# Edits to a minibinder against the ribonuclease P protein component

The target was the ribonuclease P protein component from Eggerthellaceae.

Target sequence: MRNTIKSSTEISSIFTHGKRYNTSGMTLIVLDAQHGPSGRVAFIAGKKNGNAVWRNAAKRRMRALCADFGGSISGLDIVFLAKRRILQLPYQKLQNEGMKIMRSLRKEEAQRNEQEA

Starting binder: MSEAERELIREYEEMYKEMSDALLEILEEELEKAPPENREELLRKMVEMLREFDESFLREFKEELEKVARQQ

Folding the sequences together gives this model.
Amino acid sequence: MRNTIKSSTEISSIFTHGKRYNTSGMTLIVLDAQHGPSGRVAFIAGKKNGNAVWRNAAKRRMRALCADFGGSISGLDIVFLAKRRILQLPYQKLQNEGMKIMRSLRKEEAQRNEQEA
Amino acid sequence: MSEAERELIREYEEMYKEMSDALLEILEEELEKAPPENREELLRKMVEMLREFDESFLREFKEELEKVARQQ
Repeated sequence: MRNTIKSSTEISSIFTHGKRYNTSGMTLIVLDAQHGPSGRVAFIAGKKNGNAVWRNAAKRRMRALCADFGGSISGLDIVFLAKRRILQLPYQKLQNEGMKIMRSLRKEEAQRNEQEA
Repeated sequence: MSEAERELIREYEEMYKEMSDALLEILEEELEKAPPENREELLRKMVEMLREFDESFLREFKEELEKVARQQ
């Protein structure tokens, strides 16, 4: 079951306080929200980049990528923000770039848990 | 100005545009749904959120640019 960020206020706070990881097709914004058992995600595709068909396709692609990365990361809120070109780039390129970021985040989370234990 | 610095500036300009557009879109939708009696307070909170976002973004940009400049 996927944990989803539910409110516009929470998303705005993540935009403001989170760390930004830019890639060729999307930006990931990551906030260390808590020492919780599970993390949350949100997928955003802005109206200025395309119509409803494009927005739904972009979100679907980001959901697929998130699943490939192993889903949410405990204690982190992660927003996936699509760039207009996300549907024009090879899926494997998006996958490779995002996996590097997600692996780094999982390593940092594991180190924090060791310090707390 | 180095090529690394130019690339970082370009990267941050694009990222700022994408994030600020998305943030304004989210806030506009929230304002449209709010009851009329709540709109003034909500607008005040939105302006403060935008100010905080701009400040945080510029701080990160400045820090990253300084790192790149030191490596030159």

All structures and effects below are a structural model's predictions, unverified by experiment.

## D to G at 21, A to T at 22, E to R at 64

The first candidate changed the binder's D to G at position 21, A to T at position 22 and E to R at position 64. D21 had formed a salt bridge with target K48, A22 lay against target F15, and E64 had no lasting contact.

Predicted binding was essentially unchanged. T22 also reached target L81, and binder E18 took over the bridge to K48, perhaps offsetting the loss of D21. The starting design remained the reference, the best design so far, which only an improved candidate could replace.

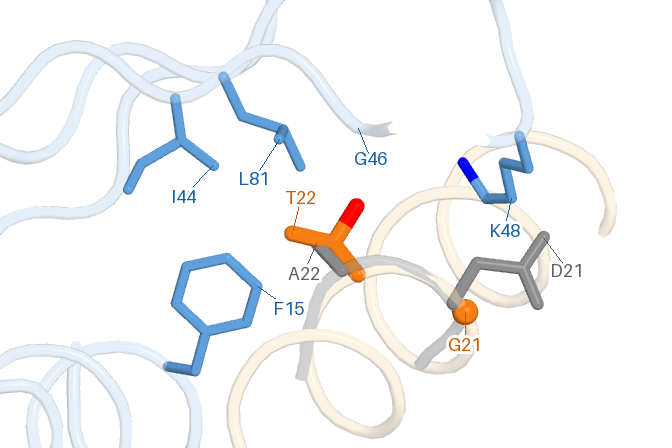
A to T at position 22 and D to G at position 21 near target F15, K48 and L81, with old side chains gray, new ones orange and target residues blue. Throughout, dashed lines are the polar contacts of just the one model drawn; the discussion ignores those that don't recur across predictions.

## E to Q at 14, F to Y at 53, F to E at 57

Binder E14, paired with target K83 and R85, became Q. On the second helix, F53 became Y and F57 became E; their rings had rested on target F15 and R20, respectively.

The predicted loss was large, and the model could not place the binder reliably. Removing a charge pair while making two hydrophobic contacts more polar may have been too much, but the effects could not be separated.

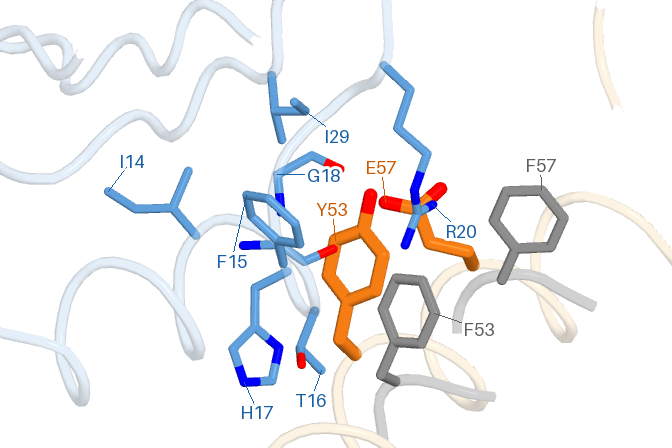
F to Y at position 53 and F to E at position 57, overlaid on the reference pose near target F15 and R20.

## M to E at 15

This candidate carried only M to E at position 15, where the methionine had lain across target R20, N22 and T27.

The edit was expected to reduce affinity sharply. E15 formed a salt bridge with R20, but binder E14 and E29 lost their bridges to the target. A new charge pair apparently could not replace broad nonpolar packing.

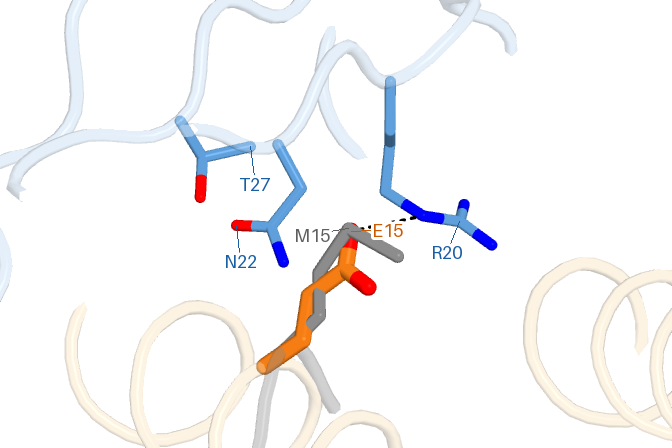
M to E at position 15 beside target R20, N22 and T27.

## D to I at 21, L to Q at 23, F to Q at 57

The edits were D to I at position 21, L to Q at position 23 and F to Q at position 57. The old residues had touched target K48, target S12 and F15, and target R20, respectively.

The candidate came out far behind in the prediction, with no dependable binding arrangement. Lost hydrophobic cover over F15 and R20 was one possible cause.

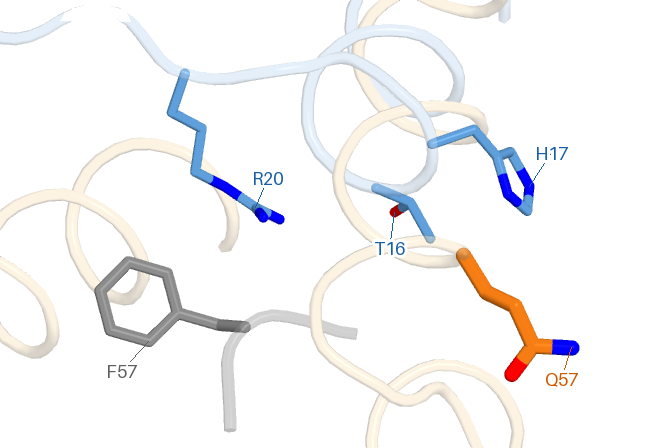
F to Q at position 57, overlaid on the reference pose near target T16, H17 and R20.

## M to F at 19, F to T at 53, S to Q at 56

Binder M19, nestled among target F15, R20, I29 and L81, became F. F53, on target F15, became T, and S56, hydrogen-bonded to target R20 and the backbone of target T16, became Q.

Predicted binding was reduced. F19 kept all the methionine's partners, but T53 only grazed the target and Q56 lost the bond to R20. The cost may therefore have come from the second helix's looser fit.

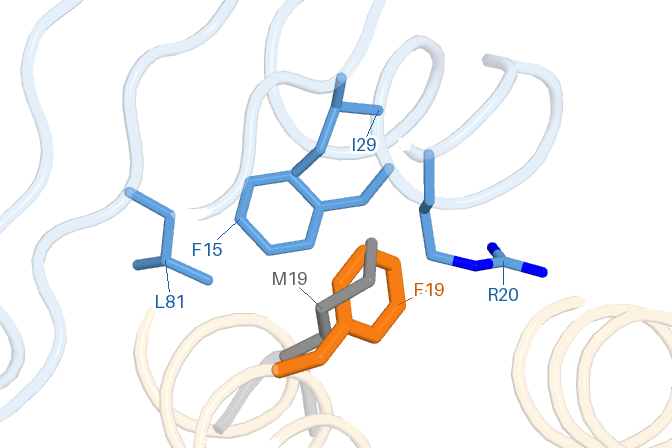
M to F at position 19 among target F15, R20, I29 and L81.

## M to W at 15, M to V at 19, E to I at 25

Here M to W at position 15 and M to V at position 19 replaced both methionines around target R20. E to I at position 25 replaced a residue that touched target G46 and K47 and hydrogen-bonded to the K47 backbone.

The set was expected to hurt badly. The binder shifted, W15 took over the old partners of M19, and V19 reached only target F15. That backbone bond from position 25 and the salt bridges of binder E14 and D21 disappeared. Redistributing bulk probably pulled the helix out of register.

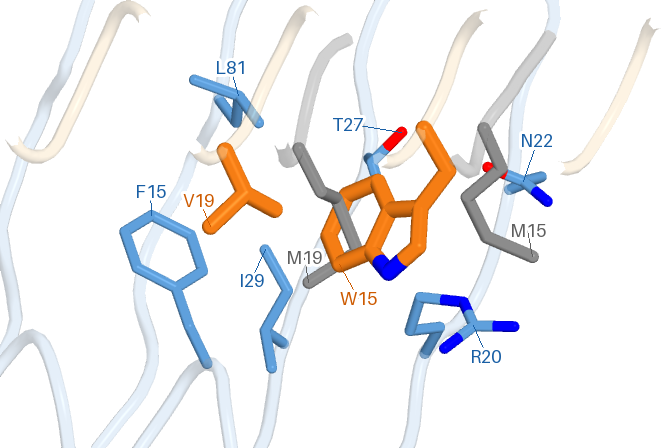
M to W at position 15 and M to V at position 19 near target F15, R20, I29 and L81.

## E to D at 14, M to Y at 15, E to D at 25

This candidate shortened E to D at positions 14 and 25 and changed M to Y at position 15. E14 had reached target K83 and R85, M15 target R20, N22 and T27, and E25 target G46 and K47.

The result was a predicted loss. D14 made no stable contact, Y15 kept only R20, and D25 held the K47 backbone but left G46. Preserving charge without reach may have been insufficient, though the tyrosine could also have contributed.

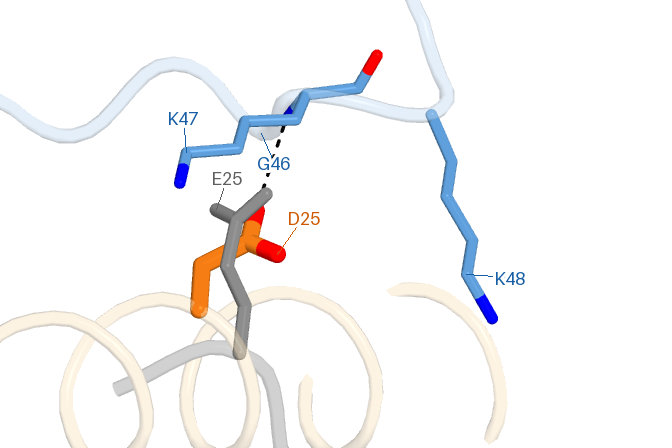
E to D at position 25 beside target G46, K47 and K48.

## D to L at 21, E to L at 25, E to R at 52

The binder received D to L at position 21, E to L at position 25 and E to R at position 52. D21 and E25 had engaged the target's G46 to K48 stretch, while E52 merely brushed target T16 and H17.

Predicted binding was greatly reduced. The leucines lay against that stretch but made neither the salt bridge nor the backbone hydrogen bond, and R52 stayed peripheral. Losing three acids probably suited this lysine- and arginine-rich target poorly.

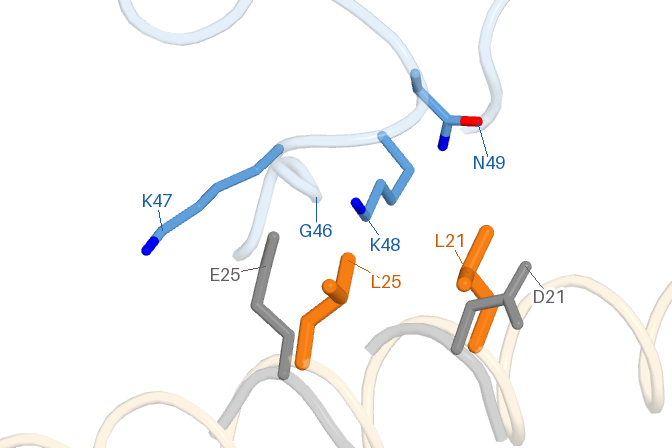
E to L at position 25 and D to L at position 21 near target G46, K47 and K48.

## M to E at 19, L to I at 23, F to G at 53

Three binder residues surrounding target F15 were edited: M to E at position 19, L to I at position 23 and F to G at position 53. M19 had also touched target R20, I29 and L81, and L23 target S12.

A large predicted loss followed, and the binder's placement became uncertain. A charge in a largely nonpolar site and the removal of an aromatic ring were both plausible causes.

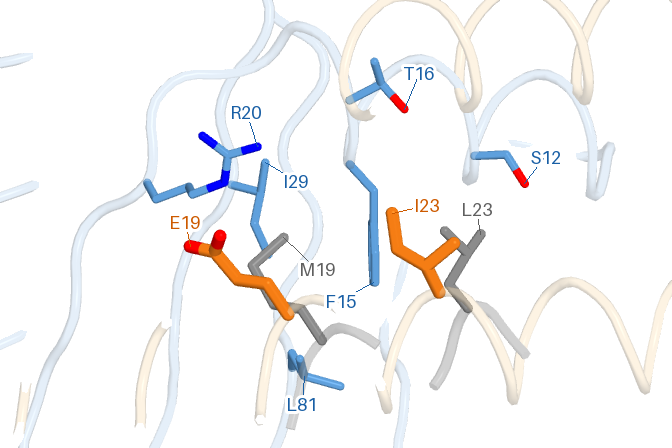
M to E at position 19 and L to I at position 23, overlaid on the reference pose near target S12, F15, I29 and L81.

## D to F at 21, E to I at 25, L to I at 27

The edits were D to F at position 21, E to I at position 25 and L to I at position 27. D21 had paired with target K48, E25 had bonded to the backbone of target K47, and L27 had skimmed target S12.

Together they were expected to reduce affinity. F21 and I25 still touched the lysines, while I27 had no persistent partner. Nonpolar contact again seemed a poor substitute for polar bonds here.

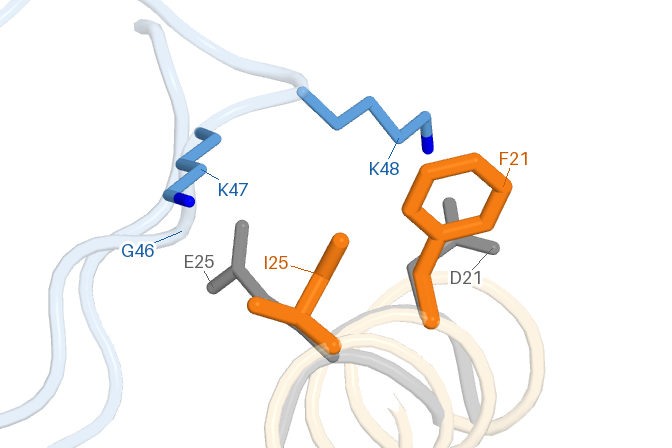
E to I at position 25 and D to F at position 21 near target K47 and K48.

## E to S at 11

E to S at position 11 shortened a binder residue that had leaned on target N22.

The candidate came out level in the prediction and was not kept. S11 hydrogen-bonded to N22, while binder S56 lost its bond to target R20. This edge position apparently needed neither length nor charge.

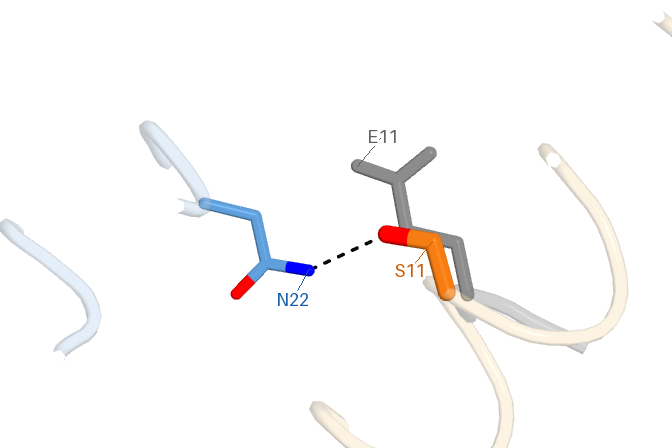
E to S at position 11 beside target N22.

## A to L at 22

A to L at position 22 enlarged a small binder side chain facing target F15.

The edit was expected to hurt. L22 added contacts with target I44 and L81, but binder M19 lost L81. Crowding was possible, although the same M19 contact had vanished without a predicted penalty in the candidate with T22, so the contacts did not fully explain the result.

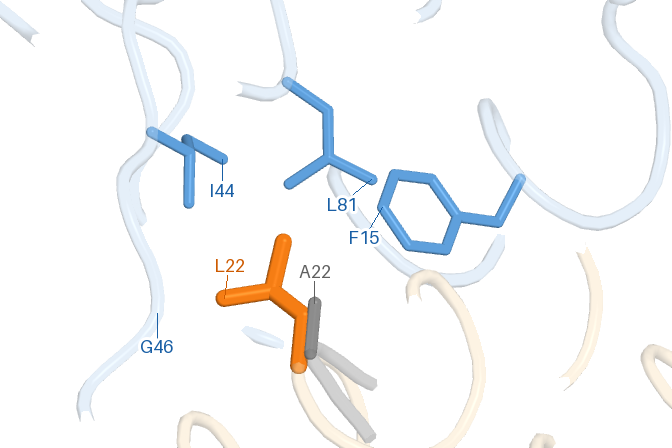
A to L at position 22 near target F15, I44 and L81.

## L to V at 27

L to V at position 27 trimmed a binder residue only lightly in contact with target S12.

Predicted binding was about the same, and the reference stood. V27 had no regular target contact, suggesting that the leucine had contributed little.

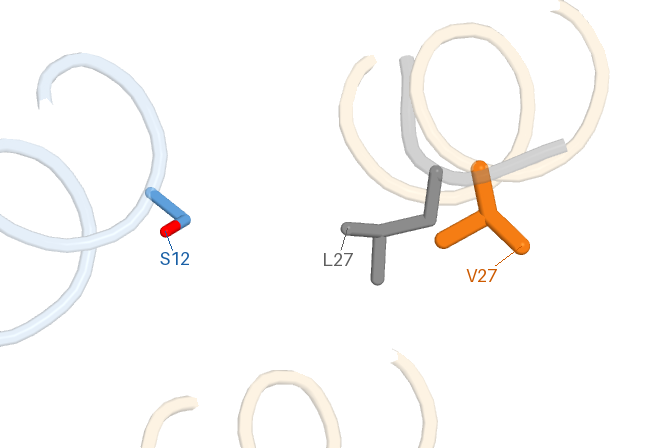
L to V at position 27 near target S12.

## E to K at 25

E to K at position 25 reversed the charge of the binder residue lying along target G46 and K47.

This was expected to reduce affinity severely. K25 still touched K47 but lost G46 and the backbone hydrogen bond. Lysine cannot accept such a bond, and it was probably also repelled by target K47 and K48.

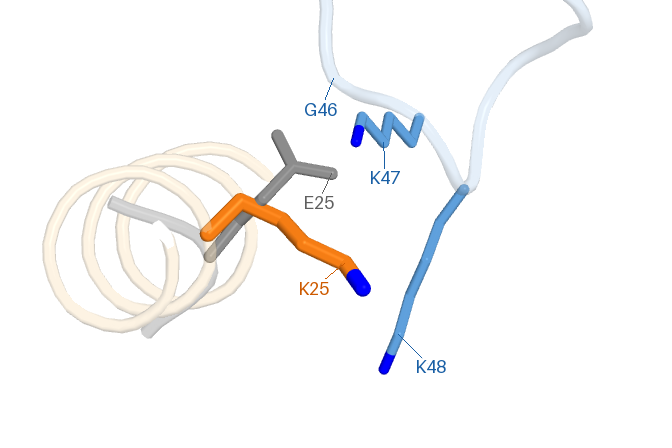
E to K at position 25 beside target G46, K47 and K48.

## E to N at 18

E to N at position 18 altered a binder residue that had only fringe contacts with target N49 and L81 through R84.

The edit brought a predicted gain, and the candidate became the reference. N18 packed against L81 and hydrogen-bonded to N49 and the backbone of target A82. The shorter amide, able both to donate and to accept hydrogen bonds, apparently fitted well enough to outweigh the loss of binder D21's salt bridge to target K48.

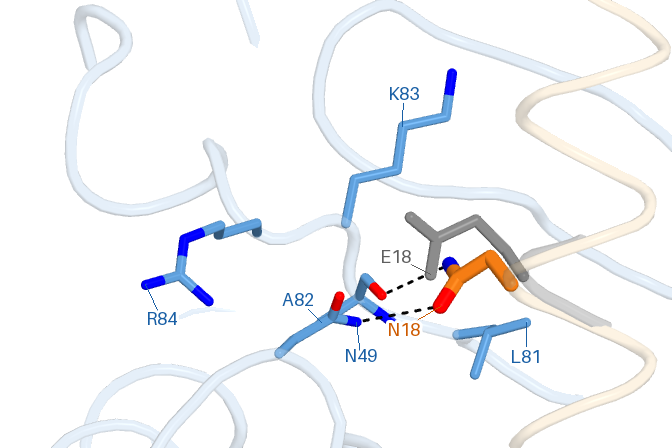
E to N at position 18 among target N49, L81 and A82.

## N to S at 18, D to P at 21, F to L at 53

Binder N18, with its bonds to target N49 and A82, became S. D21, resting on target K48, became P, and F53, against target F15 and T16, became L.

The candidate fell far behind in the prediction and had no trustworthy pose. Serine may have been too short for the amide's bonds, proline may have disrupted the helix, and leucine offered less surface than phenylalanine.

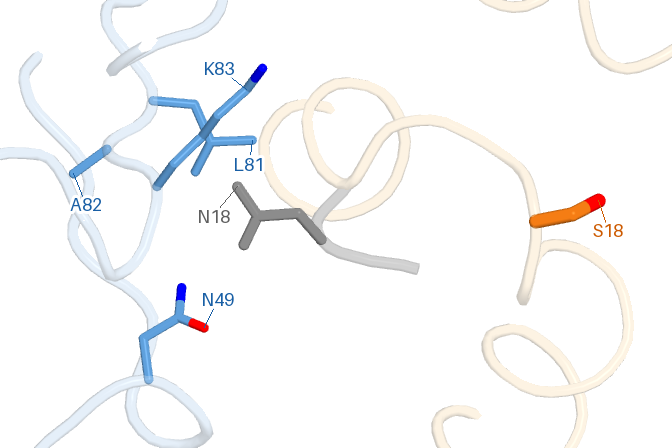
N to S at position 18, overlaid on the reference pose near target N49, L81 and A82.

## A to T at 22, L to H at 23, E to K at 64

The edits were A to T at position 22, L to H at position 23 and E to K at position 64. A22 and L23 had both touched target F15, L23 also met target S12, and E64 had no consistent partner.

The combination was expected to enhance affinity and became the reference. T22 added target L81, while H23 kept both leucine contacts and hydrogen-bonded to S12. K64 stayed clear of the target, and binder M49 lost touch with S12. Histidine's polar ring plausibly suited this mixed surface, but no edit was tested alone.

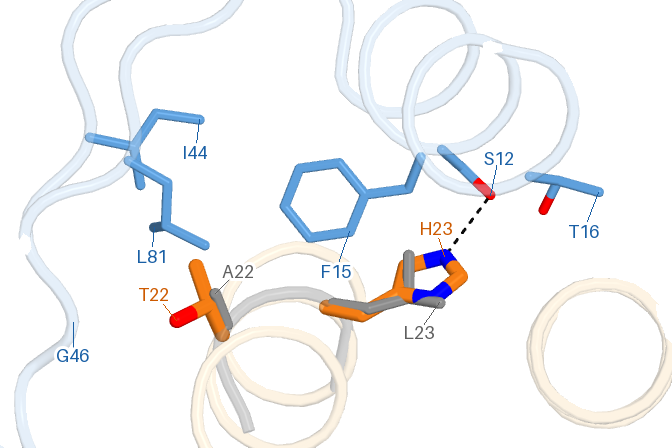
A to T at position 22 and L to H at position 23 near target S12, F15 and L81.

## M to E at 15 in the updated reference

M to E at position 15 again replaced the methionine spanning target R20, N22 and T27.

Predicted binding was much reduced. The binder moved, E15 scarcely met R20 and N22, binder E11 lost its hydrogen bond to N22, and binder E14 lost target K83. The methionine appeared to steady this end of the interface in both backgrounds.

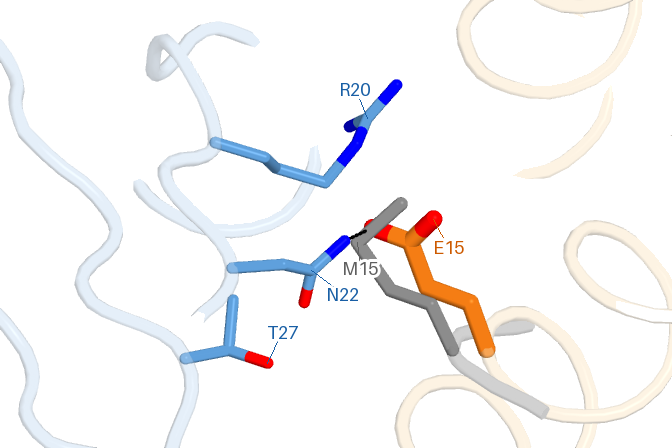
M to E at position 15 near target R20, N22 and T27.

## What the predictions favor against this target

The best design carried N18, T22, H23 and K64. It was predicted to bind better than the start, with a confidently modelled interface.

Final binder: MSEAERELIREYEEMYKNMSDTHLEILEEELEKAPPENREELLRKMVEMLREFDESFLREFKEKLEKVARQQ

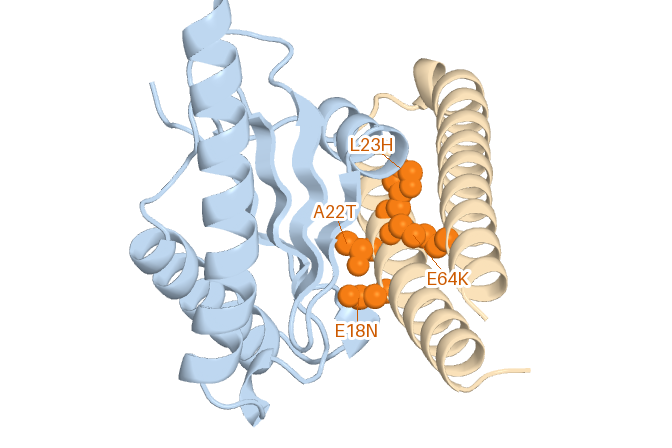
The final complex, with the target pale blue, the binder pale orange and side chains that differ from the start as orange spheres.

The predictions favored a hydrophobic center: binder M15 across target R20, N22 and T27, M19 among target F15, R20, I29 and L81, and F53 and F57 over target F15 and R20. Of these, only M15 was tested alone.

Around that center, they favored polar residues of suitable reach: binder N18 for target N49 and A82, E25 for the backbone of target K47 and K48, and E14 for target K83. Binder S56 bonded to target T16 and R20, and the unedited I26, E29, E30 and E60 completed the interface. Position 22 suited a small side chain, and position 23 accommodated a hydrogen-bonding ring. Positions 11 and 27 tolerated smaller residues, and the salt bridge at 21 appeared dispensable.

The predictions argued against glutamate at 15, leucine at 22 and lysine at 25. Less directly, they disfavored stripping the central hydrophobic residues or replacing the acids facing the target's lysines with nonpolar side chains.